Designing an antibody Fv against ZapA

The target is the cell division protein ZapA from a Rhodospirillaceae bacterium. Its modelled binding site combines a helix face with neighbouring strands and the loop between them.

Target sequence: MSKVPPKAESTAHMTTKVGVTLHGREYIVACDPGEERKLTEIVRLVDSKINEIAGKATNVSETRLFMLTCLLLADELIETRKLSVAGRKADEDLMVAAVNHLRDRVTSIAAQIGRA

Starting Fv: VH: DVQLQESGPSLVKPSQTLSLTCSVTGDSITDSIWSWIRKFPGNRLEYMGYVSQSGTTYYNPSLKSRISITRDTSKNQYYLDLNSVTTEDTATYYCANRHNGYWGQGTLVTVSA VL: DIVLTQSPATLSVTPGNSVSLSCRASQSVEEVLHWYQQKSHESPRLLIKFADELVSGIPSRFSGSGSGTDFTLSINSVETEDFGMYFCQQLSGRIPTFGGGTKLEIK

The two are predicted to dock like this:
Amino acid sequence: MSKVPPKAESTAHMTTKVGVTLHGREYIVACDPGEERKLTEIVRLVDSKINEIAGKATNVSETRLFMLTCLLLADELIETRKLSVAGRKADEDLMVAAVNHLRDRVTSIAAQIGRA
Amino acid sequence: DVQLQESGPSLVKPSQTLSLTCSVTGDSITDSIWSWIRKFPGNRLEYMGYVSQSGTTYYNPSLKSRISITRDTSKNQYYLDLNSVTTEDTATYYCANRHNGYWGQGTLVTVSA
Amino acid sequence: DIVLTQSPATLSVTPGNSVSLSCRASQSVEEVLHWYQQKSHESPRLLIKFADELVSGIPSRFSGSGSGTDFTLSINSVETEDFGMYFCQQLSGRIPTFGGGTKLEIK
Repeated sequence: MSKVPPKAESTAHMTTKVGVTLHGREYIVACDPGEERKLTEIVRLVDSKINEIAGKATNVSETRLFMLTCLLLADELIETRKLSVAGRKADEDLMVAAVNHLRDRVTSIAAQIGRA
Repeated sequence: DVQLQESGPSLVKPSQTLSLTCSVTGDSITDSIWSWIRKFPGNRLEYMGYVSQSGTTYYNPSLKSRISITRDTSKNQYYLDLNSVTTEDTATYYCANRHNGYWGQGTLVTVSA
Repeated sequence: DIVLTQSPATLSVTPGNSVSLSCRASQSVEEVLHWYQQKSHESPRLLIKFADELVSGIPSRFSGSGSGTDFTLSINSVETEDFGMYFCQQLSGRIPTFGGGTKLEIK
């Protein structure tokens, strides 16, 4: 009976902490090893959209600003789906990851504020 | 490997503008957040401001009316302009990557009449 | 601004002994606190990210702990190369700030 050593895949999903800055606020994100550059590109896209909206809508709360950003990014994702099936899949994977993380942070911030 | 190098004058007269350049190699300037930090005599560090991946700038409120940070993505450089300097602006100026701990070697700038 | 208060200001130690350096924040910074070492005539060197994550290439005798407002950098069995300044930095606020530093010197 031959013994086959375990595949490296048994240790494949170790996460690291990565700091991301969105609209001048720091967030800690768990990131799979090797995905840091992809995360950086996602952050650049989201931060650009946030600051574009912030320039148009003065005196809105951060929660509302992020909510509007989520809606705008989702709308762009829907439009992109109409234009390309293969490209839509790749864009959707990136956008879903960013939106899910932003939603979690917004919910956490709202809970911290609401405790008062 | 990411390397940062500050360049600019070592002596500036009061009321003038201090202008520094940071040259970055080993990373694209649009892929990270880039900072200016200074160290005063007596070992006090002050975070001056940064430019985000999207090109948005954030400044220390104590400097907001005097500070400007810009970047040139084609040269892979970013810049500090500090207006209306006084002798209190004498410090060692560093450029730095915000998250990954890469710093330039620092450049001493003396503000003296 | 979030004020970081480091203590003690100076810490004298005999090589081989262990030390702990304190950093206290004026309000919660969660885990968004970093530790730097700066030796004479050198640029700051990042040791610890996010309160407790040792940076690759930093000796394992360095460790960090804490969350919220109270943070500690520990050095087990201090070596002669460890003497110098140590700064904490927070990135939680709109503008990052640094502590005033702790000088680690030979006893």

Nothing here was measured in a lab: the structures are computed, and each effect is judged by how a model rates the predicted interface. Binder residues are labelled heavy or light and numbered sequentially along each chain, rather than by an antibody scheme. Each round modifies the current lead, initially the starting Fv, and is compared with it.

Round 1. What do heavy D31R, S52K and S54G do together with light F50V? Result: a predicted loss. The model cannot place this variant reliably, so only the old contacts offer clues. Heavy Asp31 pairs with target Arg37 and Arg44, both heavy serines hydrogen-bond to target Asp47, and light Phe50 covers the strands. Charge repulsion and reduced packing are plausible causes.

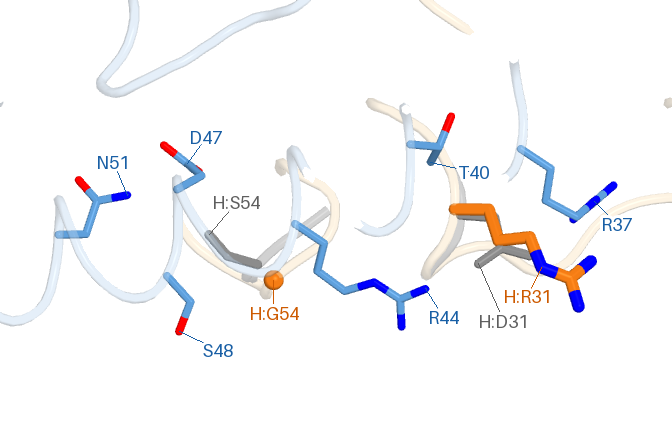
Heavy D31R and S54G are shown near target Arg37, Arg44 and Asp47, with old side chains gray, new ones orange and target residues blue. These views use one predicted model apiece and draw its polar contacts as dashes; the text follows the consensus of the predictions, so the two can differ.

Round 2. How does heavy S52D fare with light E30I, D52P and S92D? Result: the predicted effect is negative. The pose is uncertain, but heavy Asp52 would put a negative charge beside target Asp47, and light Pro52 cannot keep the salt bridge to target Lys17. The other two positions have no consistent contact in the current lead.

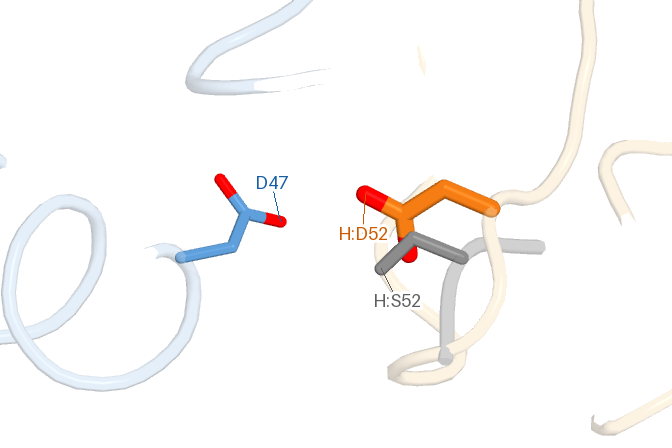
Heavy S52D is shown beside target Asp47.

Round 3. What follows from heavy D31W and light V32I? Result: a predicted gain, and both changes enter the current lead. Heavy Trp31 trades salt bridges for packing against target Arg37, Thr40 and Glu41, while heavy Asp27 takes over the pairing with target Arg37. Light Ile32 reaches target Glu26 as well as Ile28. Broader contact with the carbon portions of these side chains may outweigh the lost hydrogen bond from heavy Ser52 to target Asp47.

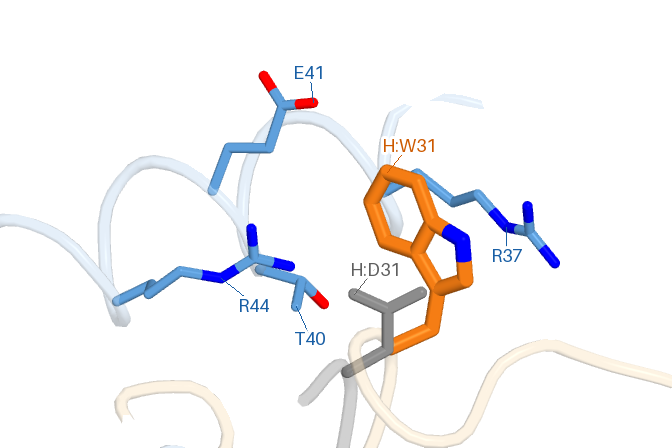
Heavy D31W is shown with target Arg37, Thr40, Glu41 and Arg44.

Round 4. What is the effect of heavy Q53E, T56A, Y58R and N100D? Result: the set is predicted to be beneficial and is carried forward. Heavy Glu53 still lies against target Thr40 and Arg44, where its charge may suit the arginine. Heavy Arg58 hydrogen-bonds to target His23 and meets Gly24, replacing a tyrosine that by now lacks stable contact. Heavy Ala56 only grazes target Asn51, heavy Asp100 makes no lasting contact, and heavy Ser52 regains its bond to target Asp47. No single change can be credited.

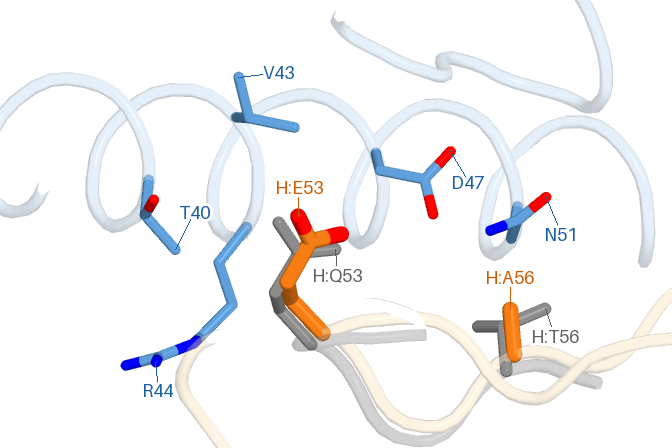
Heavy Q53E and T56A are shown with target Thr40, Arg44, Asp47 and Asn51.

Round 5. What happens with heavy W31Q, R58K and R98I plus light L91P? Result: a large predicted loss. No dependable pose emerges. Isoleucine cannot reproduce heavy Arg98's hydrogen bond to target Thr21 or its salt bridge with target Glu26. Removing heavy Trp31 may also cost helix packing, and light Pro91 could distort a loop that touches target Glu26.

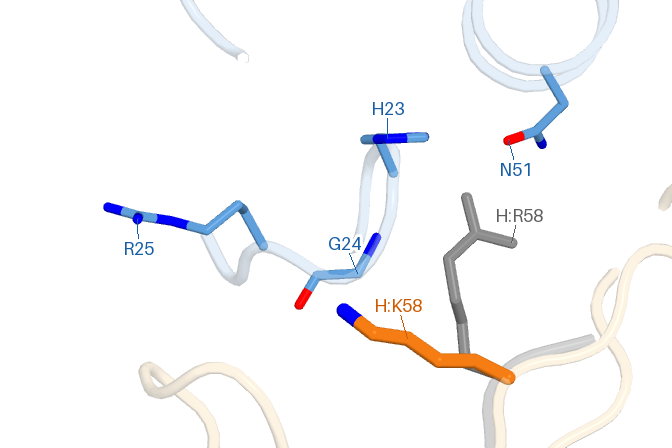
Heavy R58K is shown with target His23, Gly24 and Arg25.

Round 6. How do heavy D27Y and R58K combine with light K49I and L91Y? Result: the variant is much less likely to bind, by the model. Its placement is unresolved. Heavy Tyr27 lacks the charge that pairs with target Arg37, and light Tyr91 may crowd target Glu26. Heavy Lys58 might miss target His23, while light Lys49 has only a faint contact with target Lys17 to lose.

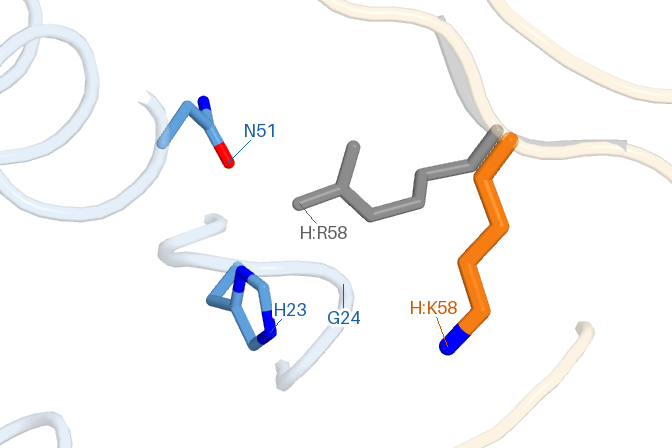
Heavy R58K is shown near target His23, Gly24 and Asn51.

Round 7. What do heavy T30Y and R98T bring? Result: the predicted effect is strongly negative. The model settles on no pose. Heavy Thr30 bonds to target Arg44 through its backbone, which tyrosine could in principle preserve. Heavy Thr98, short and uncharged, is unlikely to replace arginine at target Thr21 and Glu26. Together with round 5, this suggests that heavy Arg98 matters, without isolating it.

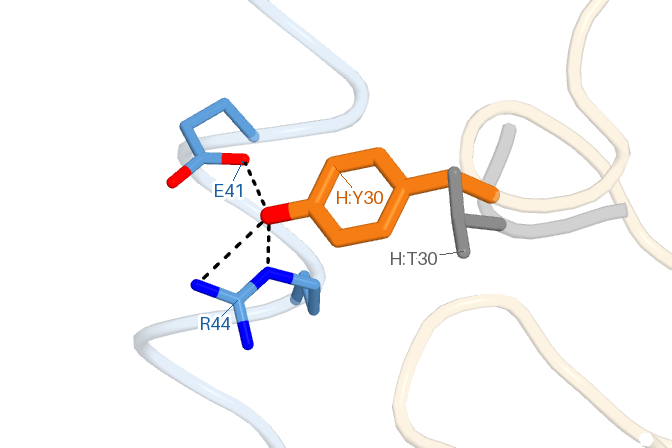
Heavy T30Y is shown with target Glu41 and Arg44.

Round 8. What comes of heavy E53R with light F50V, D52T and S92G? Result: the set is predicted to be strongly deleterious. With no trustworthy pose, the reasons are inferred. Heavy Arg53 would face a like charge in target Arg44. Light Val50, also present in round 1, probably cannot cover target Lys17, Val18, Gly19 and Ile28 as the aromatic ring does.

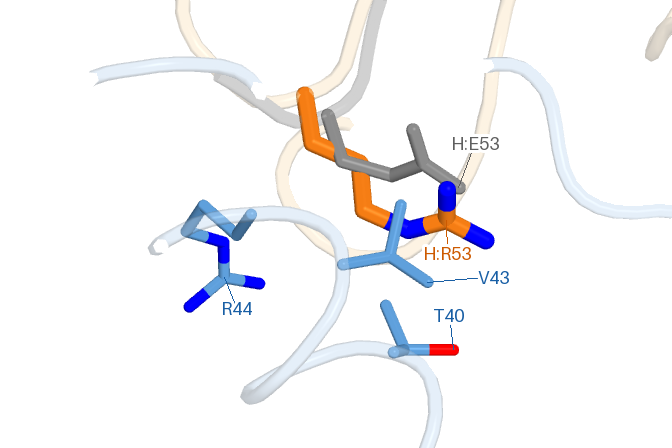
Heavy E53R is shown with target Thr40, Val43 and Arg44.

Round 9. How does the design respond to heavy I33P, Y50R and S52N with light D52Y? Result: a large predicted loss. The variant cannot be positioned with confidence. In the current lead, heavy Ile33 rests on target Thr21, heavy Tyr50 brushes it, and heavy Ser52 bonds to target Asp47. Proline may reshape this region, and arginine or asparagine may fit it poorly.

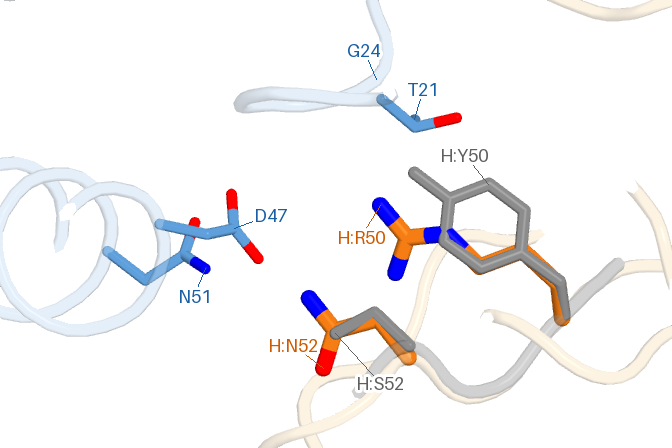
Heavy S52N and Y50R are shown with target Thr21, Gly24 and Asp47.

Round 10. What happens when heavy I33V joins light L91N, S92G and R94Q? Result: a large predicted gain, making this the current lead. Where leucine only packs, light Asn91 adds hydrogen bonds to target Glu26, including a backbone-to-backbone bond. The backbone of light Gly92 bonds to target Arg25, and light Gln94 lies along that arginine and bonds to target Glu62. Heavy Val33 eases off target Thr21 as heavy Tyr50 closes in. The new polar network plausibly outweighs the lost salt bridge between heavy Arg98 and target Glu26.

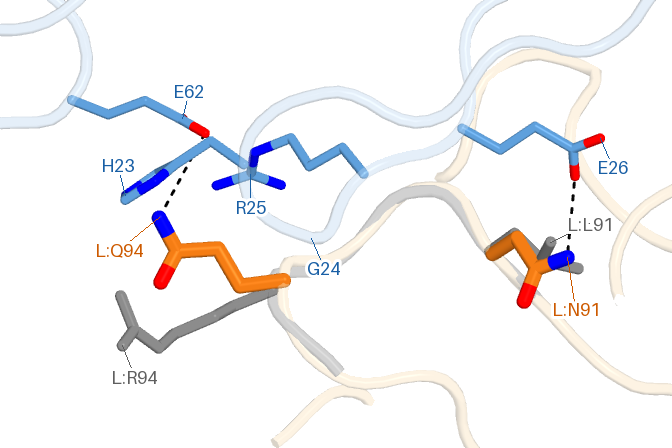
Light L91N and R94Q are shown with target Arg25, Glu26 and Glu62.

Round 11. What do heavy W31D and light N91L do? Result: the variant is less likely to bind, by the model. Light Leu91 keeps the backbone bond and packing at target Glu26, but its side chain cannot hydrogen-bond. Heavy Asp31 swaps packing for salt bridges with target Arg37 and Arg44, while heavy Asp27 loses its own. Either change could be responsible.

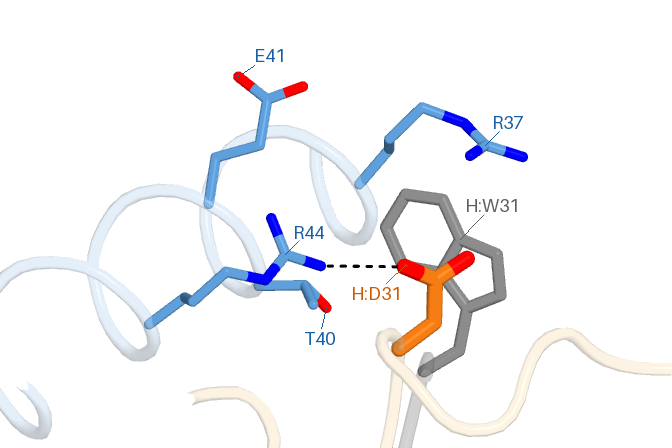
Heavy W31D is shown with target Arg37, Thr40, Glu41 and Arg44.

Round 12. How do heavy W31D and R58Y fare with light N91K and Q94R? Result: they are predicted to be strongly deleterious. Heavy Tyr58 lets go of target His23, light Lys91 merely rests against target Glu26, and light Arg94 loses target Arg25 and Glu62. Salt bridges return at heavy Asp31 and Arg98, which suggests that charge pairs cannot replace well-placed hydrogen bonds here.

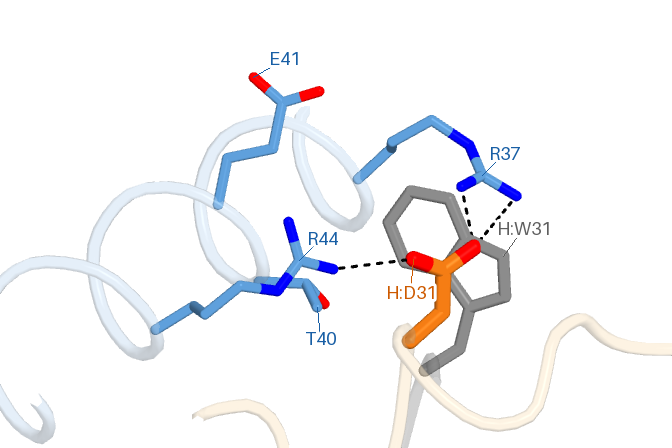
Heavy W31D is shown near target Arg37 and Arg44.

Round 13. What is the effect of heavy W31D and R58S? Result: the pair is predicted to be neutral, and the current lead stays. Heavy Asp31 again pairs with target Arg37 and Arg44, while heavy Ser58 just skims target Gly24. Unless their effects cancel, both positions have some latitude. That points toward light N91L as the costlier change in round 11.

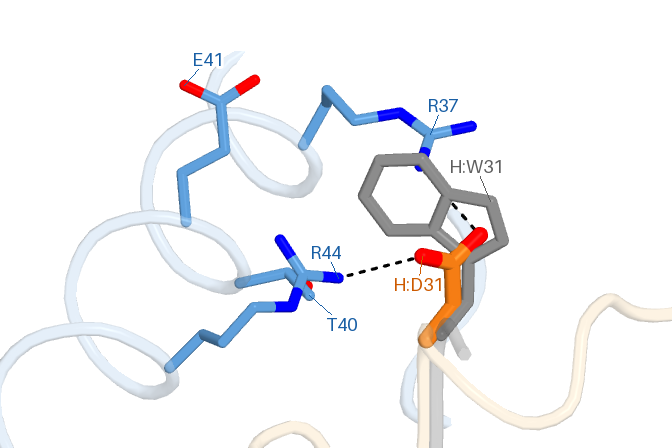
Heavy W31D is shown beside target Arg37, Thr40, Glu41 and Arg44.

Round 14. What follows from light L54F and G92T? Result: a predicted loss. Light Phe54 gains packing on target Lys3, Val4, Pro5 and Pro6, but light Thr92 loses the backbone bond to target Arg25. Light Gln94 also leaves that arginine, and light Asp52 loses its salt bridge with target Lys17. Contact with a possibly flexible chain end seems not to repay these losses.

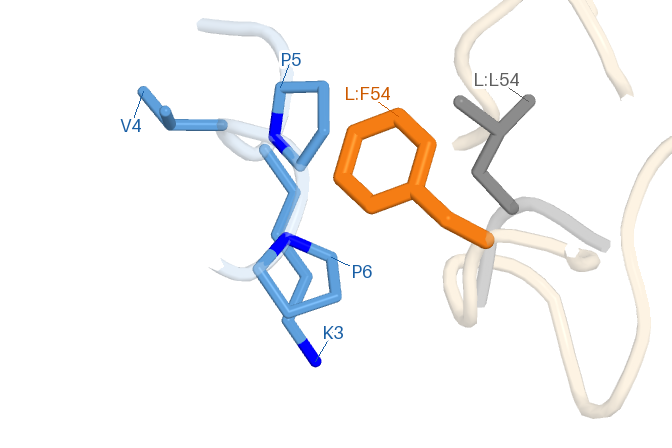
Light L54F is shown with target Lys3, Val4, Pro5 and Pro6.

Round 15. What comes of heavy V33I and R58Y with light G93S and Q94R? Result: the predicted effect is strongly negative. Heavy Tyr58 engages target His23, Gly24 and Asn51, and heavy Ile33 meets target Thr21, yet heavy Tyr50 and Ala56 lose their packing. Light Arg94 contacts target His23 and Gly24 instead of Arg25 and Glu62. As in round 12, it may be repelled by target Arg25, although both rounds also share heavy R58Y.

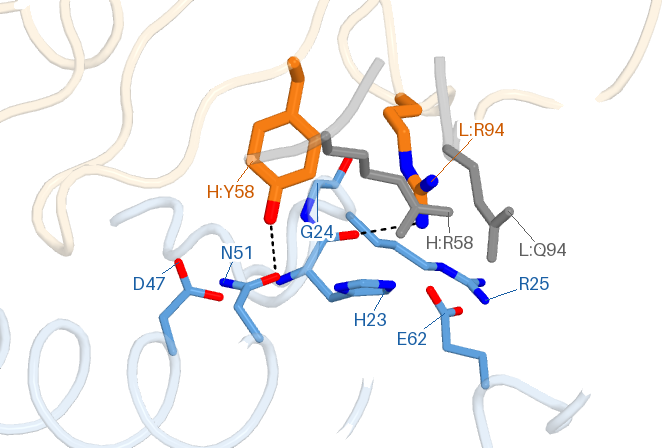
Heavy R58Y and light Q94R are shown with target His23, Gly24, Arg25, Asn51 and Glu62.

The best design comes from round 10. It carries heavy D31W, I33V, Q53E, T56A, Y58R and N100D with light V32I, L91N, S92G and R94Q. It shows a large predicted gain over the start, with moderate confidence in the modelled interface.

Final Fv: VH: DVQLQESGPSLVKPSQTLSLTCSVTGDSITWSVWSWIRKFPGNRLEYMGYVSESGATRYNPSLKSRISITRDTSKNQYYLDLNSVTTEDTATYYCANRHDGYWGQGTLVTVSA VL: DIVLTQSPATLSVTPGNSVSLSCRASQSVEEILHWYQQKSHESPRLLIKFADELVSGIPSRFSGSGSGTDFTLSINSVETEDFGMYFCQQNGGQIPTFGGGTKLEIK

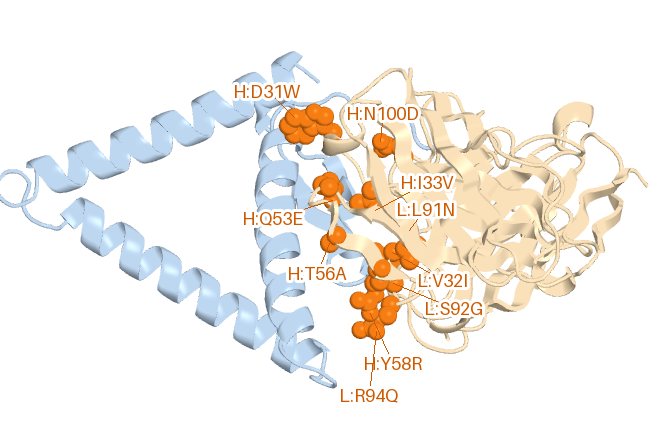
The final complex is shown with the target pale blue, the binder pale orange and side chains that differ from the start as orange spheres.

Around target Arg25, Glu26 and Glu62, the predictions favor neutral hydrogen-bonding partners: the amides of light Asn91 and Gln94, with a small light Gly92. Along the strands, they favor aromatic light Phe50 and aliphatic light Ile32 over target Ile28, and polar heavy Arg98 and His99 at target Thr21. On the helix, they favor small hydroxyls at heavy 52 and 54 for target Asp47, and acidic or packing side chains near target Arg37 and Arg44. Heavy 31 appears to accept tryptophan or aspartate, and heavy 58 arginine or serine.

Because every change comes in a group, the cautions are inferences. The predictions disfavor like charges facing target Arg25, Arg44 or Asp47, replacement of heavy Arg98 or light Phe50, and trading central hydrogen bonds for peripheral packing.